Client: A helix on my target presents a tyrosine to the binder, with leucines and a proline nearby. The target is a cytotoxic translational repressor from a toxin-antitoxin system of Nostocales, and the binder is a nanobody.

Target: MSERYTLRIAKTAEKDLLDLRPKQYKQVVSKILSLQGHPRPQDYAALKGYQGGYRIDQGEYRILYTIDDDNKLVDVFRVGKRNDDEVYKNL

Starting nanobody: QVQLQESGGGLVQPGGSLRLSCAASGLTSRINVMSWYRQAPGKERELVATTSPGGRYTQYADSVKGRFTISRDNAKNTVSLQMNSLKPEDTAVYYCNLFRLEGGGVGDYWGQGTQVTVSS

Predicted structure:
């Protein structure tokens, strides 16, 4: 079992969370929290062209995050719809 | 500490209206979901209405759609439930709920409840 990672929510992701529907907010929050024990779950994938960046999905939403193994830190920096280019803006 | 205090319950005739209010204290962030639940005697607690952290999105139980309206005022950390066209079936204790992401877990907070009685 891996050590537990510290979770950070970037300001950009905090703003994204404000606009989630209530059911999706609860589901997305649960998925985000799971990264603390399992930063590389089976459905994760690396972001093309963004070193250290990864994505996971919860229903129609995509969660973008980074992993810092040296500091045991997961930093969630975007949340948006999987099929919406907006989640990738300003990367 | 997050604390929730409901108000506005009471006795009302069928077809009447009530407005419930829930004040939240001890909040450091507005990134939370606020909801109203109700529980009638002998029944399970059920979701009545819920609103997104920004207040932009709402969802309602089918039994109250078109009659109840949830709203929130993030500047005052309050959530309200406007209940119109009340029916005897709406008789219950109504609970305010706040759900949020906290460091290391979730916060799931409940008020003490306010009684709503719809009766002739």
């Amino acid at each position: 079992m891996s050590e537990r990672y510290t979770l950070r929510i970037a300001k950009t992701a905090e703003k994204d969370l404000l606009d989630l529907r209530p059911k999706q907010y609860k589901q997305v929050v649960s998925k985000i929290l799971s990264l603390q024990g399992h930063p590389r779950p089976q459905d994760y994938a690396a972001l093309k062209g963004y070193q250290g960046g990864y994505r996971i999905d919860q229903g129609e939403y995509r969660i973008l995050y980074t992993i810092d193994d040296d500091n045991k830190l997961v930093d969630v920096f975007r949340v948006g719809k999987r099929n919406d280019d907006e989640v990738y803006k300003n990367l | 500490q997050v604390q929730l205090q409901e108000s506005g319950g009471g006795l009302v005739q069928p077809g009447g209206s009530l407005r419930l209010s829930c004040a939240a204290s001890g909040l450091t962030s507005r990134i939370n979901v606020m909801s109203w639940y109700r529980q009638a005697p002998g029944k399970e607690r059920e979701l009545v209405a819920t609103t997104s952290p920004g207040g932009r999105y709402t969802q309602y139980a089918d039994s109250v759609k078109g009659r109840f309206t949830i709203s929130r005022d993030n500047a005052k950390n309050t959530v309200s439930l406007q209940m119109n066209s009340l029916k005897p079936e709406d008789t219950a204790v109504y609970y305010c709920n706040l759900f949020r992401l906290e460091g290391g877990g979730v916060g799931d907070y409940w008020g003490q409840g306010t009684q709503v009685t719809v009766s002739s």

Consultant: That is the target's Tyr25, numbering each chain sequentially rather than by an antibody scheme. The binder's Ile31, Val33, Pro53, Phe99 and Leu101 surround it. Every structure and effect I describe is computed, with no experimental confirmation.

Client: Would swapping the starting baseline for a mutant with S52T in CDR2 and N97S in CDR3 improve our hit?

Consultant: No, a large predicted setback. Binder Ser52 rests against target Pro22, while Asn97 only grazes Lys26. The mutant has no reliable placement. Threonine's extra methyl may crowd the proline, but either substitution could be responsible.

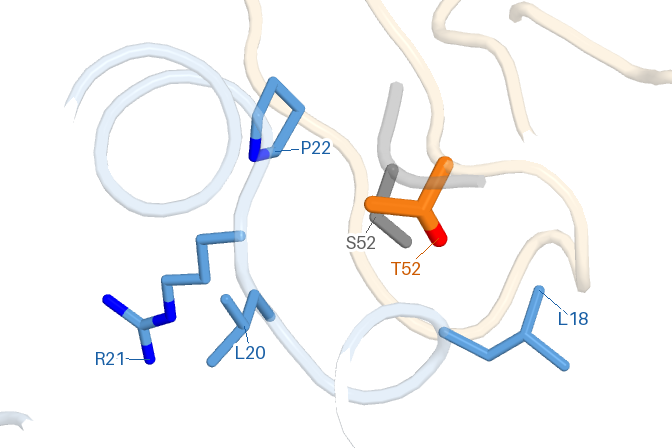
S52T near target Leu18, Leu20, Arg21 and Pro22, with the old side chain gray, the new one orange and target residues blue. Here and below, any dashes link polar atoms that lie close in one sampled model; the discussion ignores those that don't recur across predictions.

Client: Could R100H in CDR3 give a tighter hold?

Consultant: No, the modelled hold is looser. Binder Arg100 hardly reaches target Tyr25, yet histidine leaves the binding position uncertain. So small a contact doesn't explain the loss.

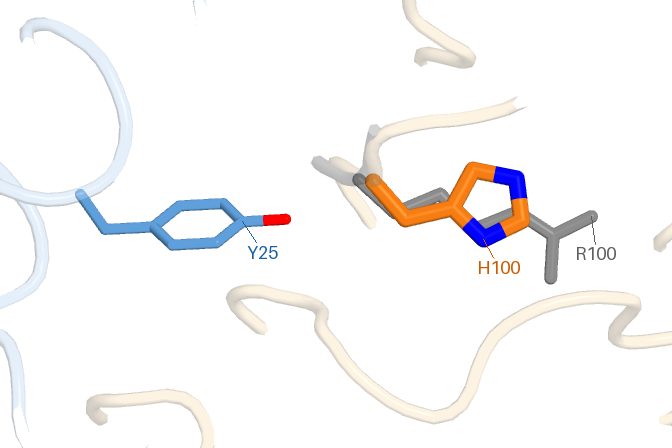
R100H beside target Tyr25.

Client: How do I31L in CDR1 and F99Y in CDR3 affect affinity?

Consultant: Predicted affinity increases. Leu31 keeps isoleucine's packing on target Glu14 and Leu18 and its backbone hydrogen bond to Tyr25, but trades packing on Tyr25 for Leu17. Tyr99 lies against Tyr25 and Lys26 as phenylalanine does, adding a hydroxyl that may suit those partly polar neighbours. Either could help, and both enter the baseline.

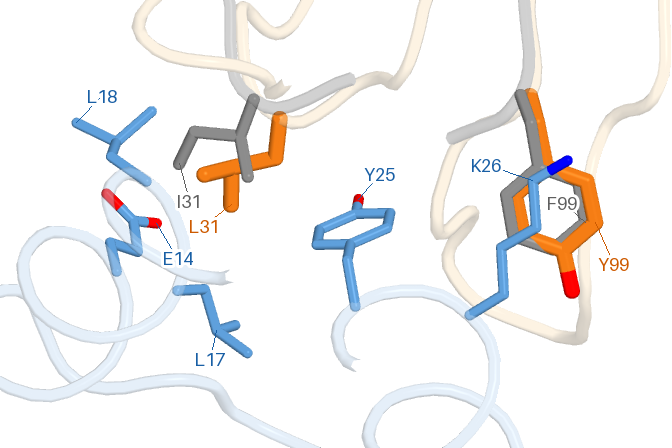
I31L and F99Y with target Glu14, Leu17, Leu18, Tyr25 and Lys26.

Client: Would R100G with G105T, both in CDR3, be an upgrade?

Consultant: Yes, a predicted improvement, and we keep both. Before and after, these positions only brush target Tyr25 and Leu33, respectively. However, binder Gly104 moves its backbone hydrogen bond from target Arg4 to Gln36, suggesting that the loop settles differently.

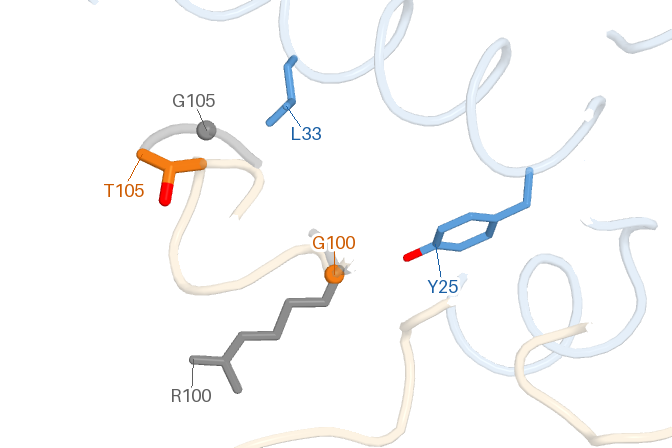
R100G and G105T with target Tyr25 and Leu33.

Client: Could S52Y in CDR2 and G104V in CDR3 tighten the hold?

Consultant: No, it is predicted to be far looser, with no dependable binding arrangement. A ring may not fit where serine meets target Pro22, and valine may restrict the backbone that bonds to Gln36. I can't separate those effects.

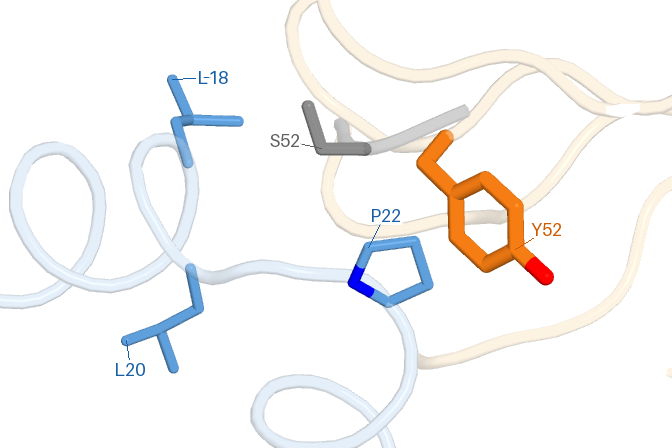
S52Y near target Leu18, Leu20 and Pro22.

Client: What do R30K in CDR1 and T51F in CDR2 do to affinity?

Consultant: Computed affinity falls sharply. Binder Arg30 packs against target Leu18, which lysine scarcely reaches. Position 51 only skims Pro22 either way, so phenylalanine's bulk might instead distort CDR2. Binder Tyr57 gains contact with target Leu20, without rescuing the mutant.

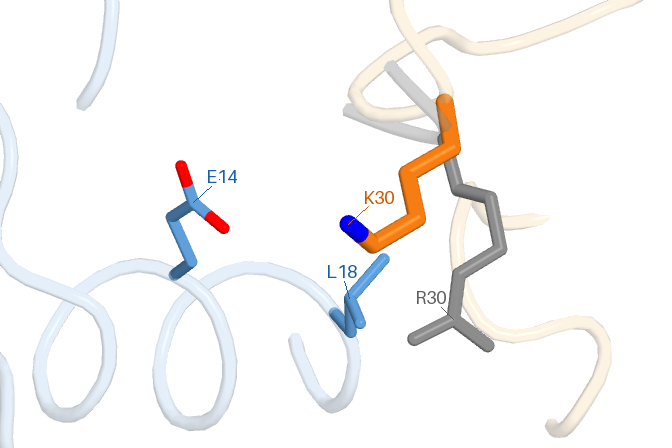
R30K near target Glu14 and Leu18.

Client: Would R30S alone improve on the baseline?

Consultant: No, it's predicted to be a lateral change, so Arg30 stays. Serine gives up most of the contact with target Leu18, which therefore seems dispensable. That also casts suspicion on T51F in the previous mutant.

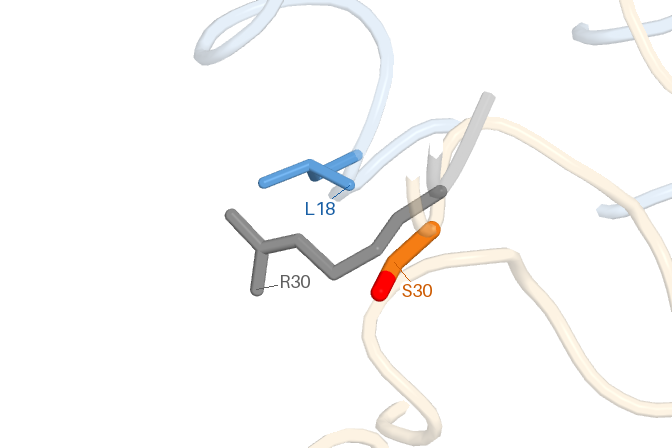
R30S beside target Leu18.

Client: Could R30E with Y99P strengthen the grip?

Consultant: No, the expected grip is much weaker, and the nanobody finds no convincing position. Proline removes the ring lying against target Tyr25 and Lys26 and constrains the CDR3 backbone. Glutamate, replacing the arginine on Leu18, could also repel target Glu14.

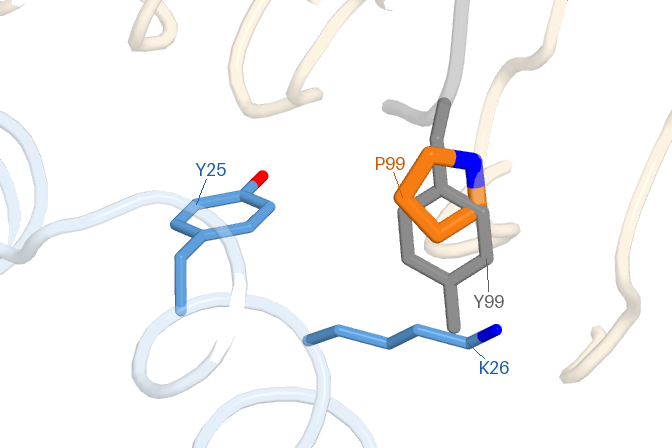
Y99P with target Tyr25 and Lys26.

Client: Evaluate the effect of G104Y in CDR3 on affinity.

Consultant: Predicted affinity decreases. Tyrosine retains the backbone hydrogen bond to target Gln36 and adds packing on the strand residues Thr6 and Leu7. The extra contact doesn't pay, perhaps because the loop needs glycine's freedom to bend.

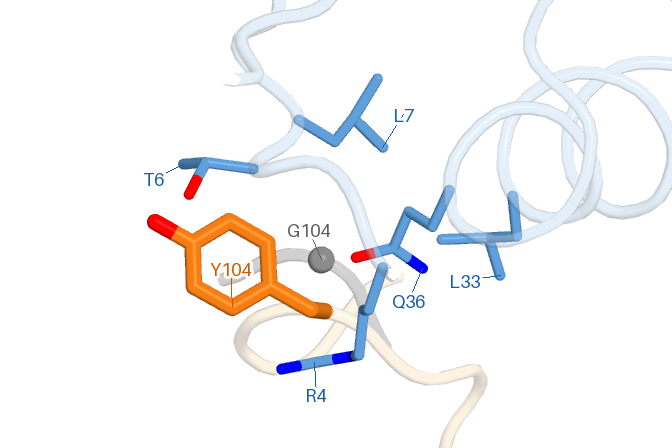
G104Y with target Arg4, Thr6, Leu7, Leu33 and Gln36.

Client: Would N32Y in CDR1 with P53R in CDR2 make a better hit?

Consultant: No, a major predicted setback. Position 32 stays marginal to target Tyr25, while Arg53 keeps proline's contact with Leu18 but loses Tyr25. Binder Arg30, Leu31 and Val33 lose target Leu18, Leu17 and Pro22, respectively, although Tyr57 gains Leu20 and Pro22. Proline's compact ring may help seat these loops, but it isn't changed alone.

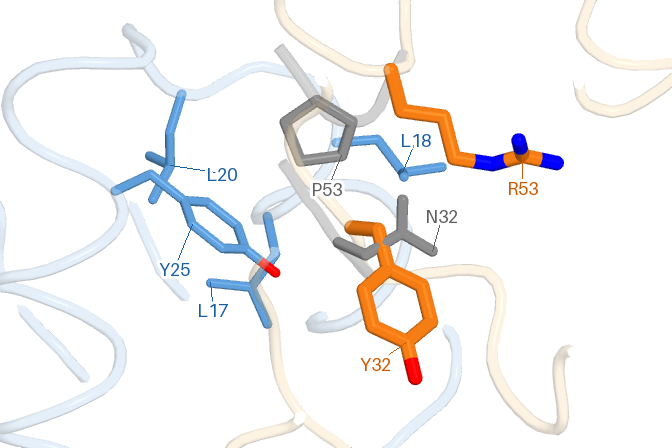
P53R and N32Y with target Leu17, Leu18, Leu20 and Tyr25.

Client: Could the reversions L31I and T105G give a tighter hold?

Consultant: No, the modelled hold stays similar, and the baseline stands. Ile31 keeps leucine's contacts and adds packing on target Tyr25, position 105 still just grazes Leu33, and binder Arg30 slips off Leu18. Unless the effects cancel, the earlier gains probably owe more to F99Y and R100G.

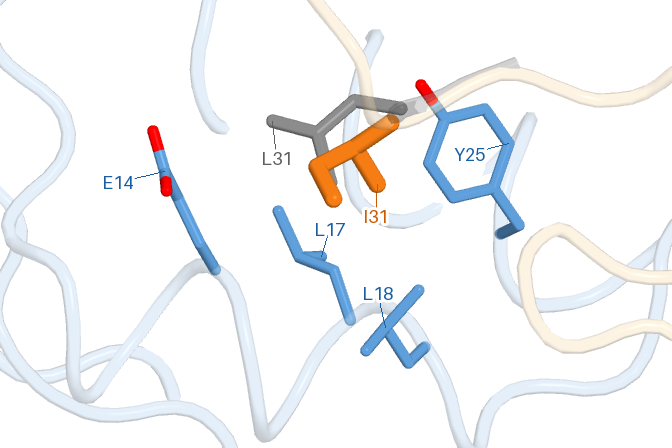
L31I with target Glu14, Leu17, Leu18 and Tyr25.

Client: How does Y57W in CDR2 change affinity?

Consultant: It decreases in the prediction. Tyrosine packs against target Asp19 and Arg21. Tryptophan keeps Arg21 but exchanges the Asp19 packing for a hydrogen bond to its backbone, and binder Arg30 loses Leu18. The larger ring may fit this polar edge less well.

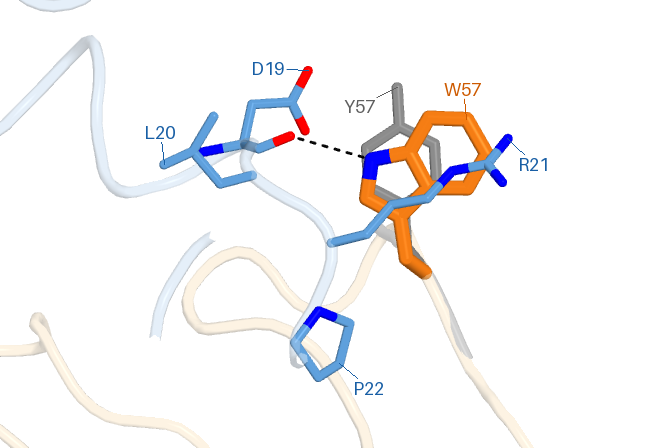
Y57W with target Asp19, Leu20, Arg21 and Pro22.

Client: Would S52G with T105G be worth adopting?

Consultant: No, the predicted setback is large. Gly52 loses most of serine's contact with target Pro22, position 105 remains peripheral to Leu33, and binder Arg30 leaves Leu18. Since T105G also appears in a neutral mutant, S52G is the likelier cause, perhaps by leaving a gap or loosening CDR2.

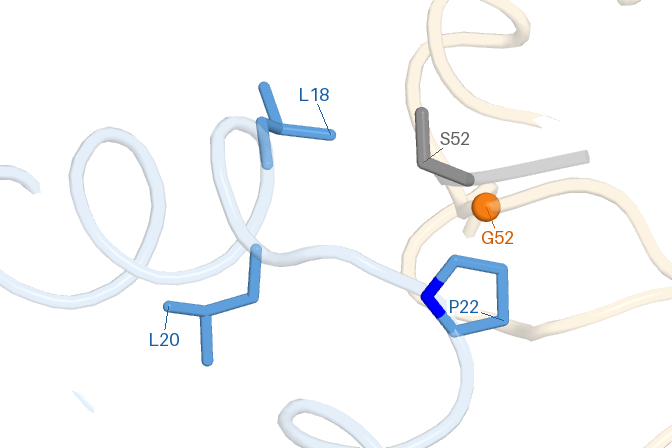
S52G near target Leu18, Leu20 and Pro22.

Client: Could R30S with Y99F hold the target more tightly?

Consultant: No, the computed hold is looser. Binder Ser30 makes no lasting contact, Phe99 keeps target Lys26 but loses Tyr25, and binder Leu31 loses Leu17. R30S alone is neutral, which points to tyrosine's hydroxyl mattering, although no hydrogen bond to the target explains it.

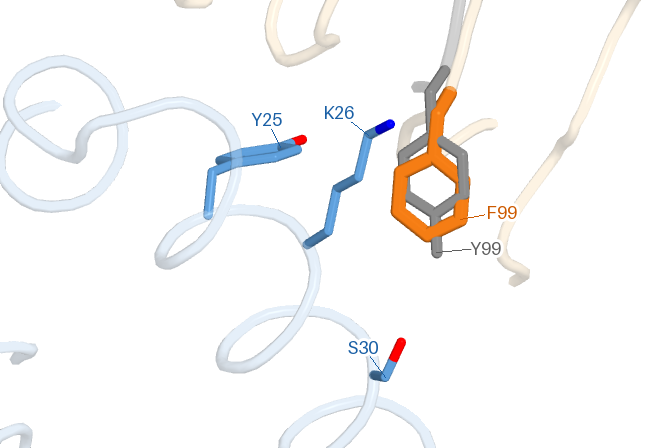
Y99F with target Tyr25, Lys26 and Ser30.

Client: What is the effect of V106F in CDR3 on affinity?

Consultant: Predicted affinity drops steeply. Both side chains pack on target Leu33, so the ring gains no new partner, while binder Arg30 loses Leu18. I infer that this hydrophobic spot suits valine's size and that extra bulk shifts the binder.

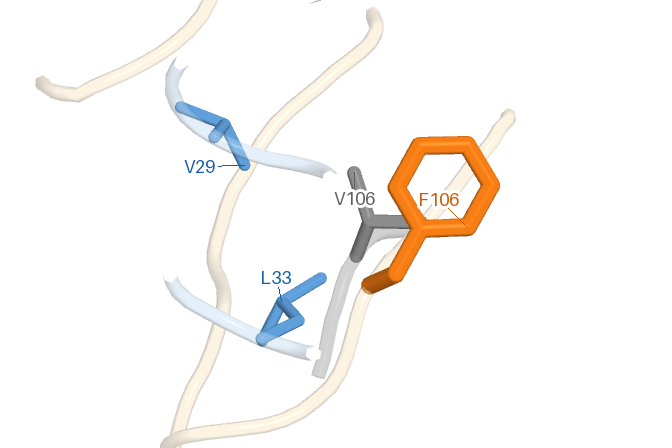
V106F with target Val29 and Leu33.

Client: Would swapping the baseline for G100P in CDR3 improve our hit?

Consultant: Yes, a predicted improvement, and we keep it. Glycine brushes target Tyr25 and proline makes no persistent contact, but binder Arg30 gains a salt bridge to target Glu14. Proline may stiffen CDR3 in a favorable shape, so the benefit appears indirect.

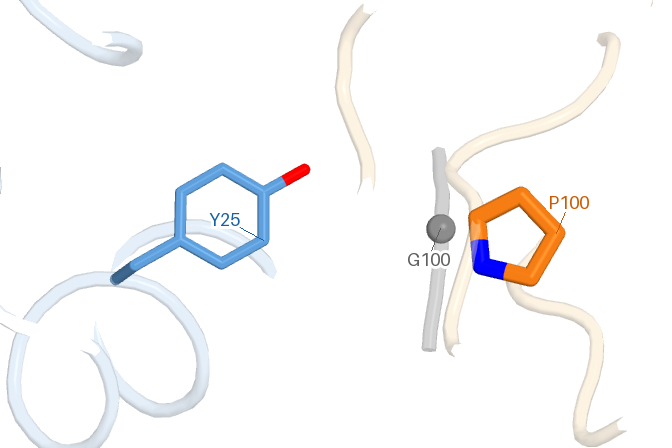
G100P near target Tyr25.

Client: Which design is best overall?

Consultant: That one, carrying I31L, F99Y, R100P and G105T. It is predicted to bind far better than the start, with moderate confidence in the modelled interface.

Final nanobody: QVQLQESGGGLVQPGGSLRLSCAASGLTSRLNVMSWYRQAPGKERELVATTSPGGRYTQYADSVKGRFTISRDNAKNTVSLQMNSLKPEDTAVYYCNLYPLEGGTVGDYWGQGTQVTVSS

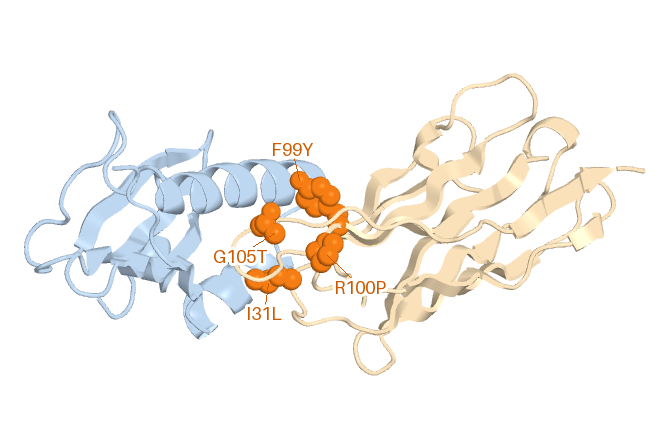
The final complex, with the target pale blue, the binder pale orange and side chains that differ from the start as orange spheres.

Client: So what does this target want from a binder?

Consultant: The predictions favor closely fitted hydrophobic side chains along its helices. Binder position 31 takes leucine or isoleucine against target Leu17 and Leu18, with a backbone hydrogen bond to Tyr25. Val33 and Pro53 pack around Tyr25, Thr50 and a small Ser52 meet Pro22, and Leu101 and Val106 cover Leu33.

At the polar edges, they favor binder Tyr99 against target Lys26 and Tyr57 against Asp19 and Arg21. Binder Gly54 and Gly104 supply backbone hydrogen bonds to Leu18 and Gln36. Arg30 can pair with target Glu14, though serine is tolerated before that bridge forms. Position 100 does best as proline, probably by shaping the loop.

The predictions argue against larger aromatic side chains at binder positions 57, 104 and 106, even when they add contacts. Replacing Ser52, Pro53 or Tyr99 also looks risky, though that evidence comes from paired substitutions.